The target is S100 calcium binding protein A14 from Passeriformes.

Target sequence: MGQCNCRKKRKDCQELTDVERAIETVISQFHCYAVKGQKEYLTPNEMQELLVQKLPHLGKCVGPLEEKIECMGDPNEAKLEFGEYWDMMGDAAKGCRRK

Starting minibinder sequence: SMLNKMADTLRKKMNKLVAEIKAEFANDSSVRKDADEARKKFNKFVDARKNGDPKLRKIADDARDDLDDIADRIADSPLAVLLIMLGTFAKILA

Here is the predicted structure of the unmutated complex.
């Protein structure tokens, strides 16, 4: 058995686990926080609550996401459907990955 | 069902992601071929979820393995994180 490739496996596993945990939270919590939209959409306020309460370990990603949420419009009436939610999370994750 | 709607939305995101990978890696036919195969497995996963296929977990694992392999090979690209996101969604939806 060749030696385990520690330089690749250790780093990638740790980073994937943190990202995977954040993504699992994001998916599972969408329905819990989509109250006004009856599980069809999040309002900006609900998205903000989801981020603050469930994704504190995202670190630098939270700031850019909060800025995008503030740009969505009316914090109680704007609608963020799952596809738009996915796009926001993906854009933030791409930015955080560089740093 | 709401989970099926999420899976359908992610199929569209997978298609878009594969197109982006092919554009960024136009000079790497291996990456382009693997991206096409990963798309096919992800679509199979979405169909399996909608049809209640008893092998859903295995189908999802197969799709995630392909996504993870590509993400490792293009680890320097910001697109790699989107592959990881899709693979994680498949695990959760299975």
């Amino acid at each position: 058995m060749g030696q385990c490739n520690c330089r690749k496996k250790r780093k990638d596993c740790q980073e994937l686990t943190d990202v995977e945990r954040a993504i699992e939270t994001v998916i599972s919590q969408f329905h819990c926080y989509a109250v006004k939209g009856q599980k069809e959409y999040l309002t900006p306020n609900e998205m903000q609550e989801l981020l603050v309460q469930k994704l504190p370990h995202l670190g630098k990603c939270v700031g850019p996401l909060e800025e995008k949420i503030e740009c969505m419009g009316d914090p109680n009436e704007a609608k963020l459907e799952f596809g738009e939610y996915w796009d926001m999370m993906g854009d933030a994750a791409k930015g955080c990955r560089r740093k | 069902s709401m989970l099926n709607k999420m899976a359908d939305t992610l199929r569209k995101k997978m298609n878009k992601l594969v197109a982006e990978i092919k554009a960024e890696f136009a000079n790497d036919s291996s990456v382009r071929k693997d991206a096409d195969e990963a798309r096919k497995k992800f679509n199979k996963f979405v169909d399996a979820r909608k049809n209640g296929d008893p092998k859903l977990r295995k189908i999802a694992d197969d799709a995630r393995d392909d996504l993870d392999d590509i993400a490792d090979r293009i680890a320097d690209s910001p697109l790699a994180v989107l592959l990881i996101m899709l693979g994680t969604f498949a695990k959760i939806l299975a």

Every structure and effect described here was predicted by a computer model, not measured.

## Mutant 1: L10F+T88V

Binder L10, in helix 1, lay against target F82 and W86, while binder T88, in helix 4, touched target I23 and E24. The mutant ranked far lower than the start, and neither mutation was kept. It could not be placed reliably on the target. Phenylalanine may have crowded the aromatic rings, or the threonine hydroxyl may have been missed.

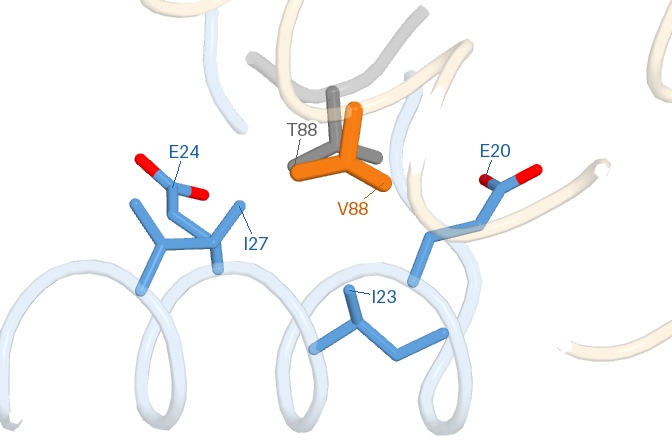
T88V beside target E20, I23, E24 and I27, with the old side chain gray, the new one orange and target residues blue. Each close-up shows one of several predicted models, with close polar atoms joined by dashes; the text follows the consensus of the predictions, so the two can differ.

## Mutant 2: M6L+K13L

Binder M6 touched target H31 and F82. Binder K13 lay against target G83 and W86, hydrogen bonded to the G83 backbone and formed a salt bridge with D87. Predicted affinity decreased sharply, and no dependable pose emerged. A leucine side chain can make neither polar interaction, a plausible cost, although M6L may have contributed.

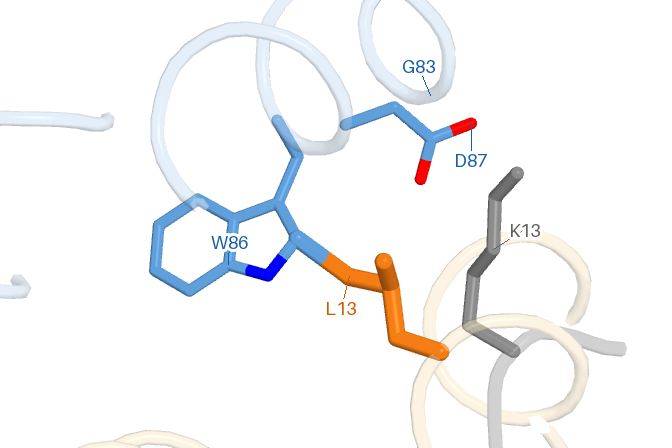
K13L near target G83, W86 and D87.

## Mutant 3: M85W+F89R

Binder M85 sat among target I23, W86, M89 and G90, and binder F89 met target I27, F82 and W86. This was a much poorer predicted binder, with an uncertain placement. The largely hydrophobic patch probably accommodated a bulky indole or a buried charge badly.

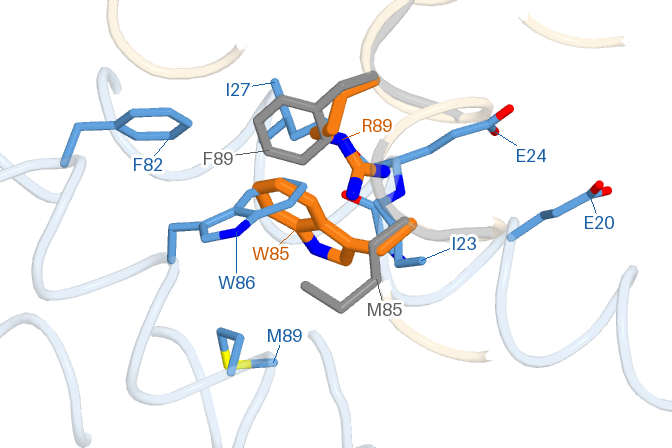
M85W+F89R laid onto the starting pose, near target I23, I27, F82, W86 and M89.

## Mutant 4: L10Y+I84F

Aromatic rings replaced binder L10, which touched target F82 and W86, and binder I84, which touched target E20. The pair ranked far below the start. No trustworthy contacts could be read, but either ring may have been too large for its site.

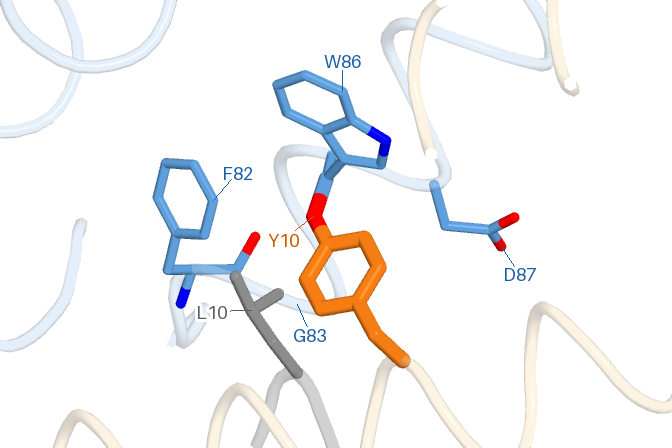
L10Y beside target F82, G83, W86 and D87.

## Mutant 5: A75G+D76L

In the binder loop before helix 4, A75 made a backbone hydrogen bond to target R97, which binder D76 only grazed. A large decrease in predicted affinity followed, leaving the pose unresolved. Glycine may have loosened the loop, or leucine may have been unsuited to an exposed position.

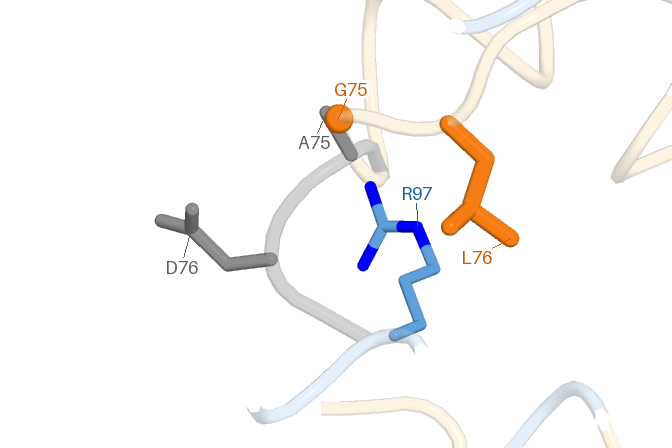
A75G+D76L laid onto the starting pose, with target R97.

## Mutant 6: K5A+M6L

Binder K5 formed a salt bridge with target E40, and its neighbour M6 rested on target H31 and F82. The mutant ranked far lower and had no reliable pose. Losing the charge pair could explain this, but so could M6L, which was shared with mutant 2.

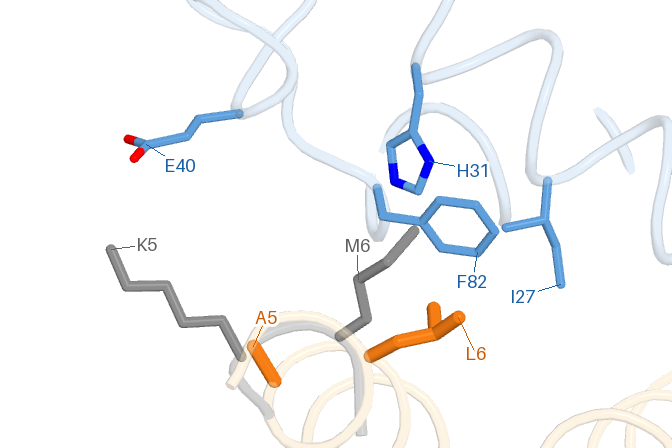
K5A+M6L near target I27, H31, E40 and F82.

## Mutant 7: M85V+T88K

Binder M85 reached into the patch around target W86 and M89, while binder T88 met target I23 and E24. The result was a far poorer predicted binder whose position remained unclear. Valine lacks methionine's reach and flexibility, and lysine may have fitted poorly against target I23 despite the acidic residues nearby.

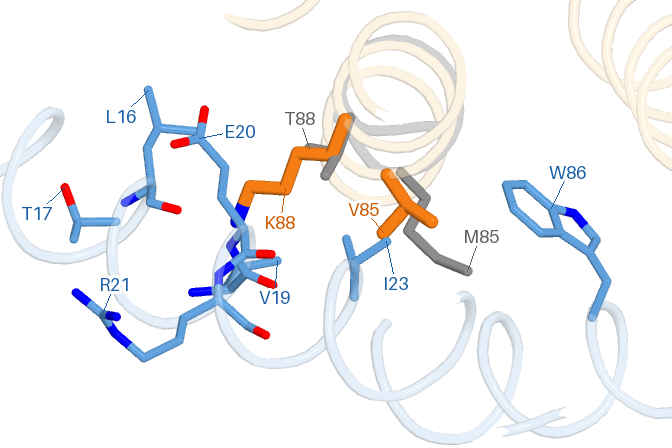
M85V+T88K laid onto the starting pose, near target V19, E20, I23 and W86.

## Mutant 8: K5N+S77Y

Binder K5 paired with target E40, and binder loop residue S77 made a backbone hydrogen bond to target R97. Predicted affinity decreased, though less steeply than in the earlier mutants. The pose was again uncertain. Asparagine cannot keep a salt bridge, and tyrosine may have disturbed the loop.

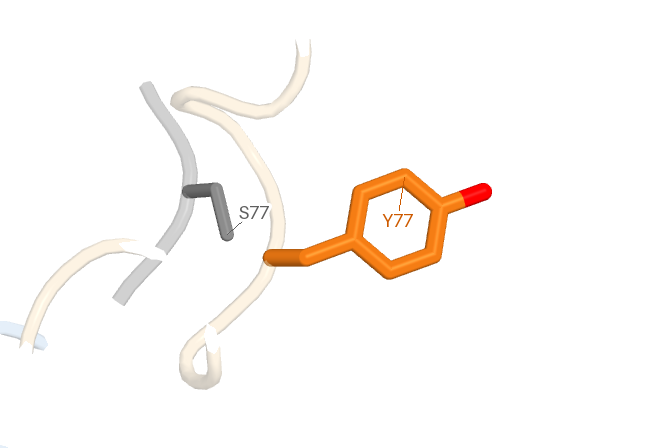
S77Y, with no target residue close enough to be drawn.

## Mutant 9: M85W+F89Y

Binder M85 and F89, a helical turn apart, both touched target W86 and its hydrophobic neighbours. This mutant ranked far lower, so the start remained the best design so far. With no credible pose, crowding was only a guess, but every replacement of M85 had accompanied a large loss.

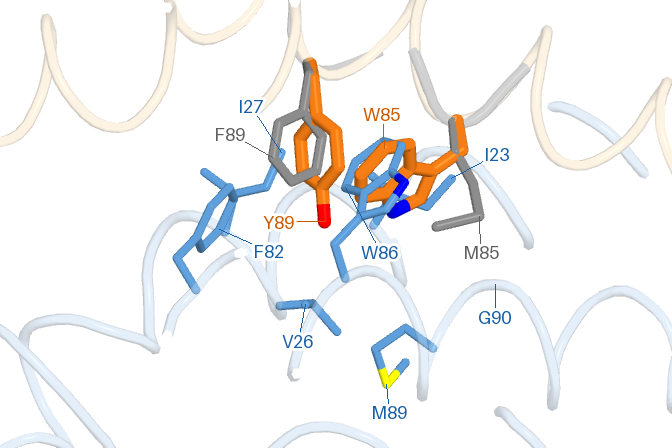
M85W+F89Y laid onto the starting pose, near target I23, I27, F82, W86 and M89.

## Mutant 10: A75F+L86H

Binder A75 held target R97 through a backbone hydrogen bond, and binder L86 lay against target W86. Predicted affinity increased greatly, and both mutations were carried forward in the best design so far.

Binder F75 kept the hydrogen bond and also packed against target R97. Binder H86 still touched target W86, while binder F89 lost contact with target F82 and W86. An aromatic ring can lie favorably along an arginine, which may explain the gain, but neither mutation was tested alone.

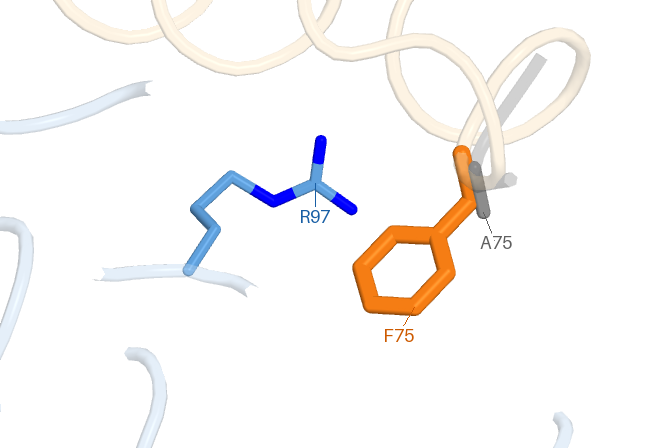
A75F beside target R97.

## Mutant 11: L10V+D69T

Binder L10 still touched target F82 and W86, whereas binder D69, in helix 3, had no lasting contact. Predicted affinity was essentially unchanged, and the pair was not kept. Binder V10 touched only target W86. Binder F89 regained that residue too, and binder M85 lost target M89. A smaller side chain at position 10 seemed tolerable, perhaps because these changes offset one another.

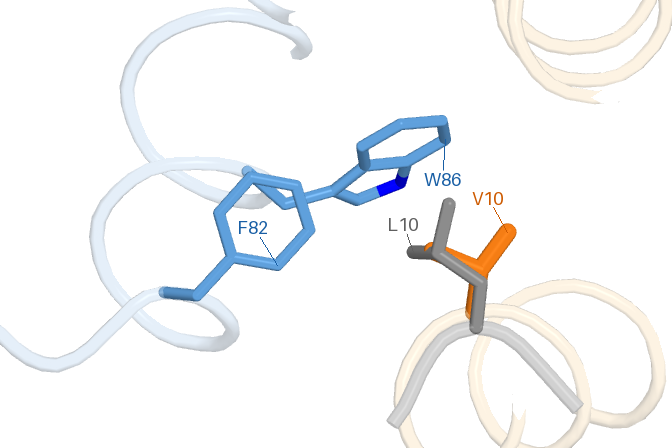
L10V beside target F82 and W86.

## Mutant 12: L10F+R64Y

Binder L10 rested on target F82 and W86, and binder R64, initially in a salt bridge with target E20, now only brushed it. The mutant ranked far below the best design so far.

Binder F10 kept both aromatic partners, but Y64 made no steady contact and the binder shifted. Its T88 and K91 picked up target E20, the latter through a salt bridge, and its F89 met target W86. Extra bulk at position 10 may have forced a less favorable fit despite the added contacts.

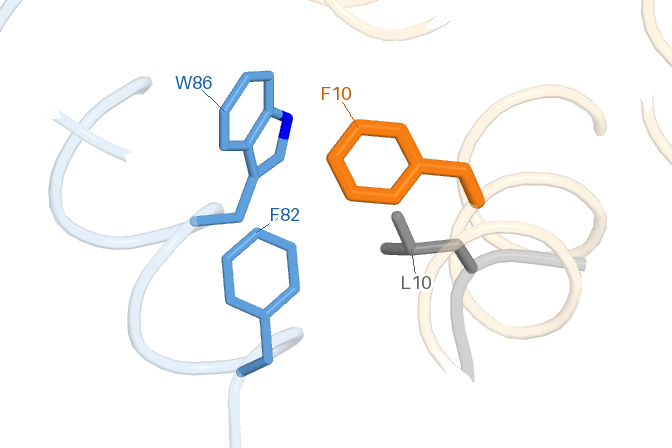
L10F near target F82 and W86.

## Mutant 13: I84S+I92V

In the best design so far, binder I84 touched target R10, and binder I92 lay across target E24 and I27. Shortening both gave a much poorer predicted binder. The pose moved, binder S84 had no steady partner, and binder V92 reached only target E24. Lost packing along helix 4 was the likely cause.

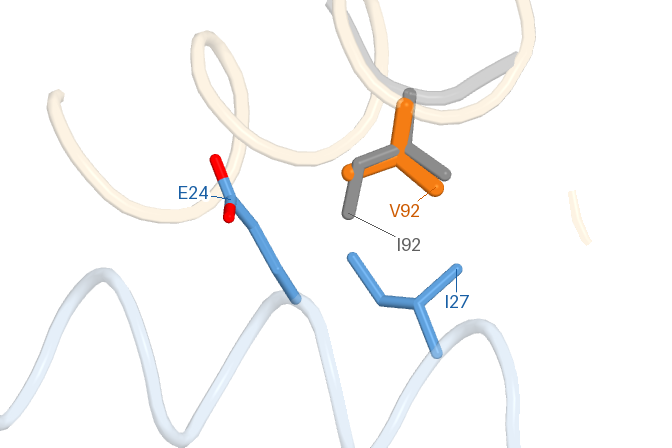
I92V beside target E24 and I27.

## Mutant 14: M2F+T9I

Binder M2 lay against target K39 and E40, while binder T9 only skimmed target F82 and G83. The mutant ranked lower. Binder F2 touched target H31 and K39, and binder I9 packed against target F82. These reasonable-looking contacts did not explain the decline.

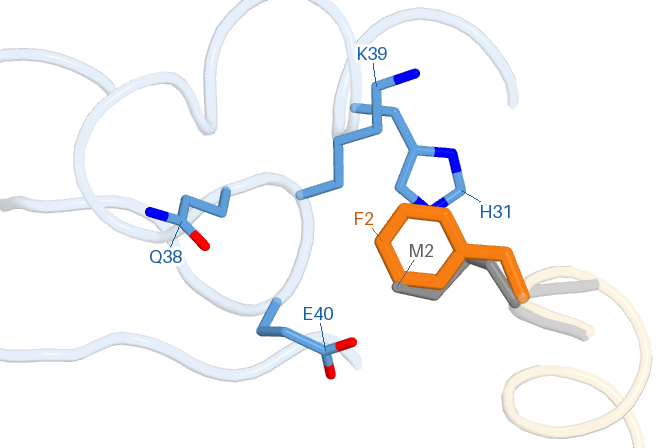
M2F near target H31, Q38, K39 and E40, with the old binder laid onto the new pose.

## Mutant 15: L10F+L82A

Binder L10 met target F82 and W86, and binder L82 covered target G90 and K94. Predicted affinity decreased steeply, and the complex could not be modelled with confidence. Alanine may have left a gap over the glycine, although every mutant with a ring at position 10 had also ranked far lower.

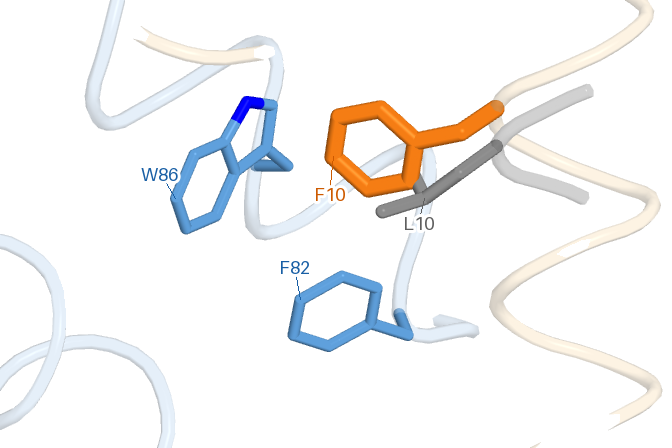
L10F with target F82 and W86.

## Mutant 16: T88V+F89W

Binder T88 touched target I23, E24 and I27, while binder F89 touched only I27. This pair made a far poorer predicted binder. Binder V88 retained only target E24, and binder W89 reached target I27 and F82. The larger ring may have wedged helix 4 away, though T88V had also accompanied a large loss in mutant 1.

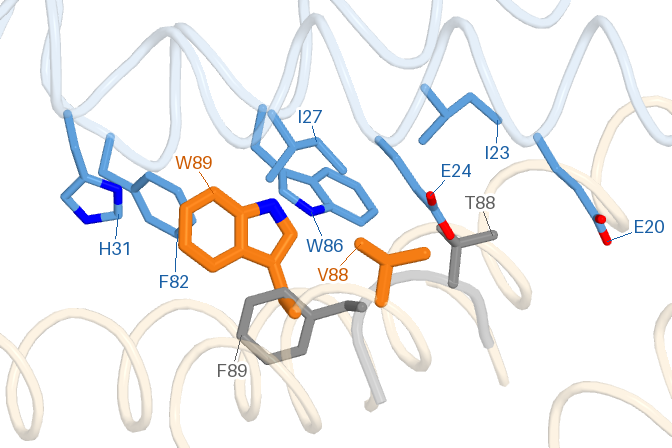
T88V+F89W among target I23, E24, I27, F82 and W86.

## Mutant 17: F89A+I92K

Binder F89 and I92 both leaned on target I27, with I92 also touching target E24. The mutant ranked higher and became the best design so far, adding both mutations to A75F+L86H.

Binder A89 touched target I27 and W86, and binder K92 kept both of isoleucine's partners. Binder M6, T9 and T88 gained contacts with target I27, F82 and E20, respectively. Alanine may have let the helices settle closer, while lysine offered a long aliphatic stem and a positive charge near target E24. Their separate contributions were unknown.

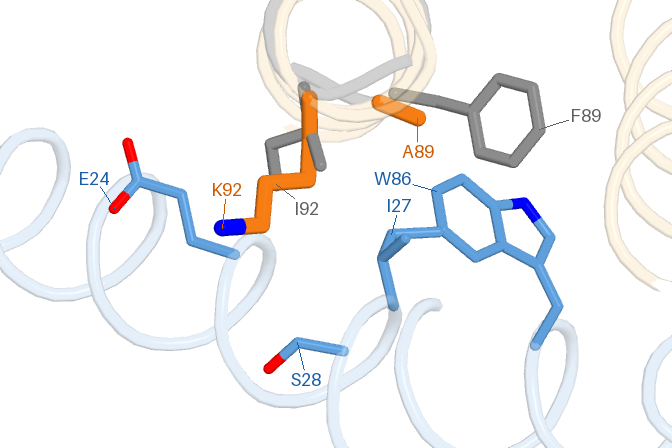
F89A+I92K near target E24, I27, S28 and W86.

## Mutant 18: L3S+D65T

Binder L3 made only glancing contact with target H31, and binder D65 had no steady partner. The mutant ranked far lower, with no dependable pose. The old contacts did not account for this, although serine and threonine can destabilize helices.

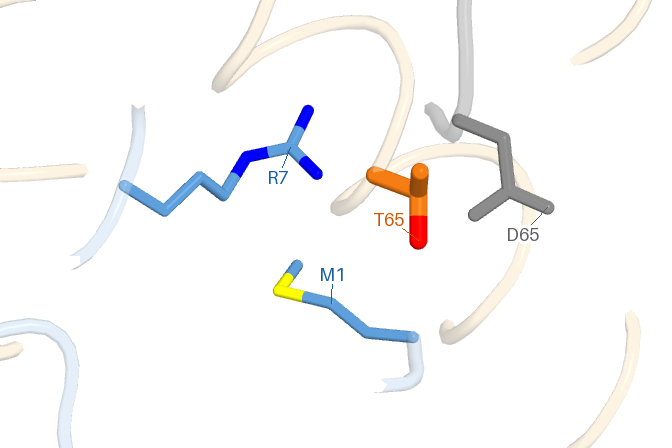
D65T near target M1 and R7.

## Mutant 19: D72Y+P78Y

Binder D72 grazed target R7 and K9, and binder P78, at the start of helix 4, sat against target K94 and R98. Predicted affinity decreased greatly, and the placement became uncertain. Proline may have set the geometry of the helix's first turn, or either tyrosine may have been too bulky.

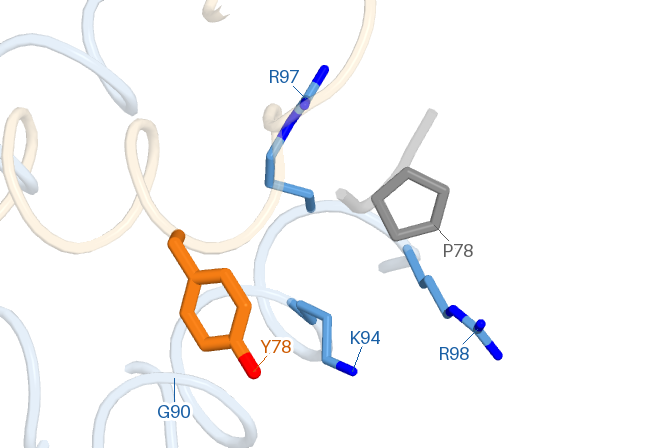
P78Y laid onto the earlier pose, near target G90, K94, R97 and R98.

## What the predictions favor

The best design overall was mutant 17, which carried A75F+L86H+F89A+I92K. It ranked far higher than the start, and its interface was predicted with confidence.

Final sequence: SMLNKMADTLRKKMNKLVAEIKAEFANDSSVRKDADEARKKFNKFVDARKNGDPKLRKIADDARDDLDDIADRIFDSPLAVLLIMHGTAAKKLA

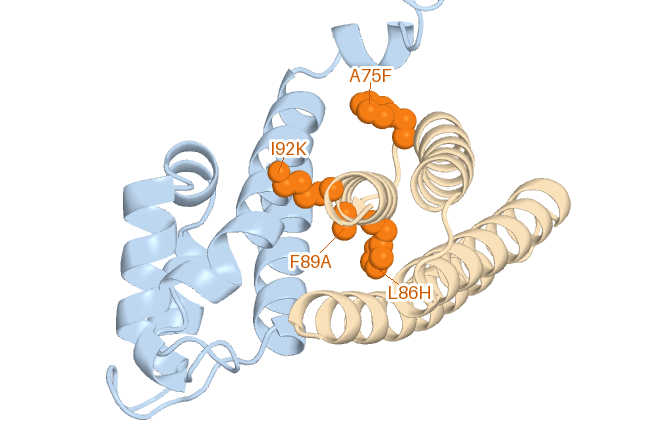
The final complex, with the target pale blue, the binder pale orange and side chains that differ from the start as orange spheres.

The predictions favor moderately sized hydrophobic side chains over target I23, I27, F82, W86 and G90, supplied by binder M6, L10, L82 and M85. Alongside them, the best design had histidine at 86, threonine at 88, a small residue at 89 and a long one at 92. Near target R97, they favor a binder loop that keeps its backbone hydrogen bonds at 75 and 77, followed by close packing from P78 and V81. An aromatic residue suited binder position 75, where it finally rested on target L16. Around the rim, binder K5, K13 and D68 supplied charges complementary to target E40, D87 and R10.

The predictions disfavor rings at binder position 10, added bulk at 89, replacement of M6, M85 or T88, shortening at 82, 84 or 92, and loss of the lysines at 5 and 13. Because the mutations came in pairs, each of these preferences remains an inference.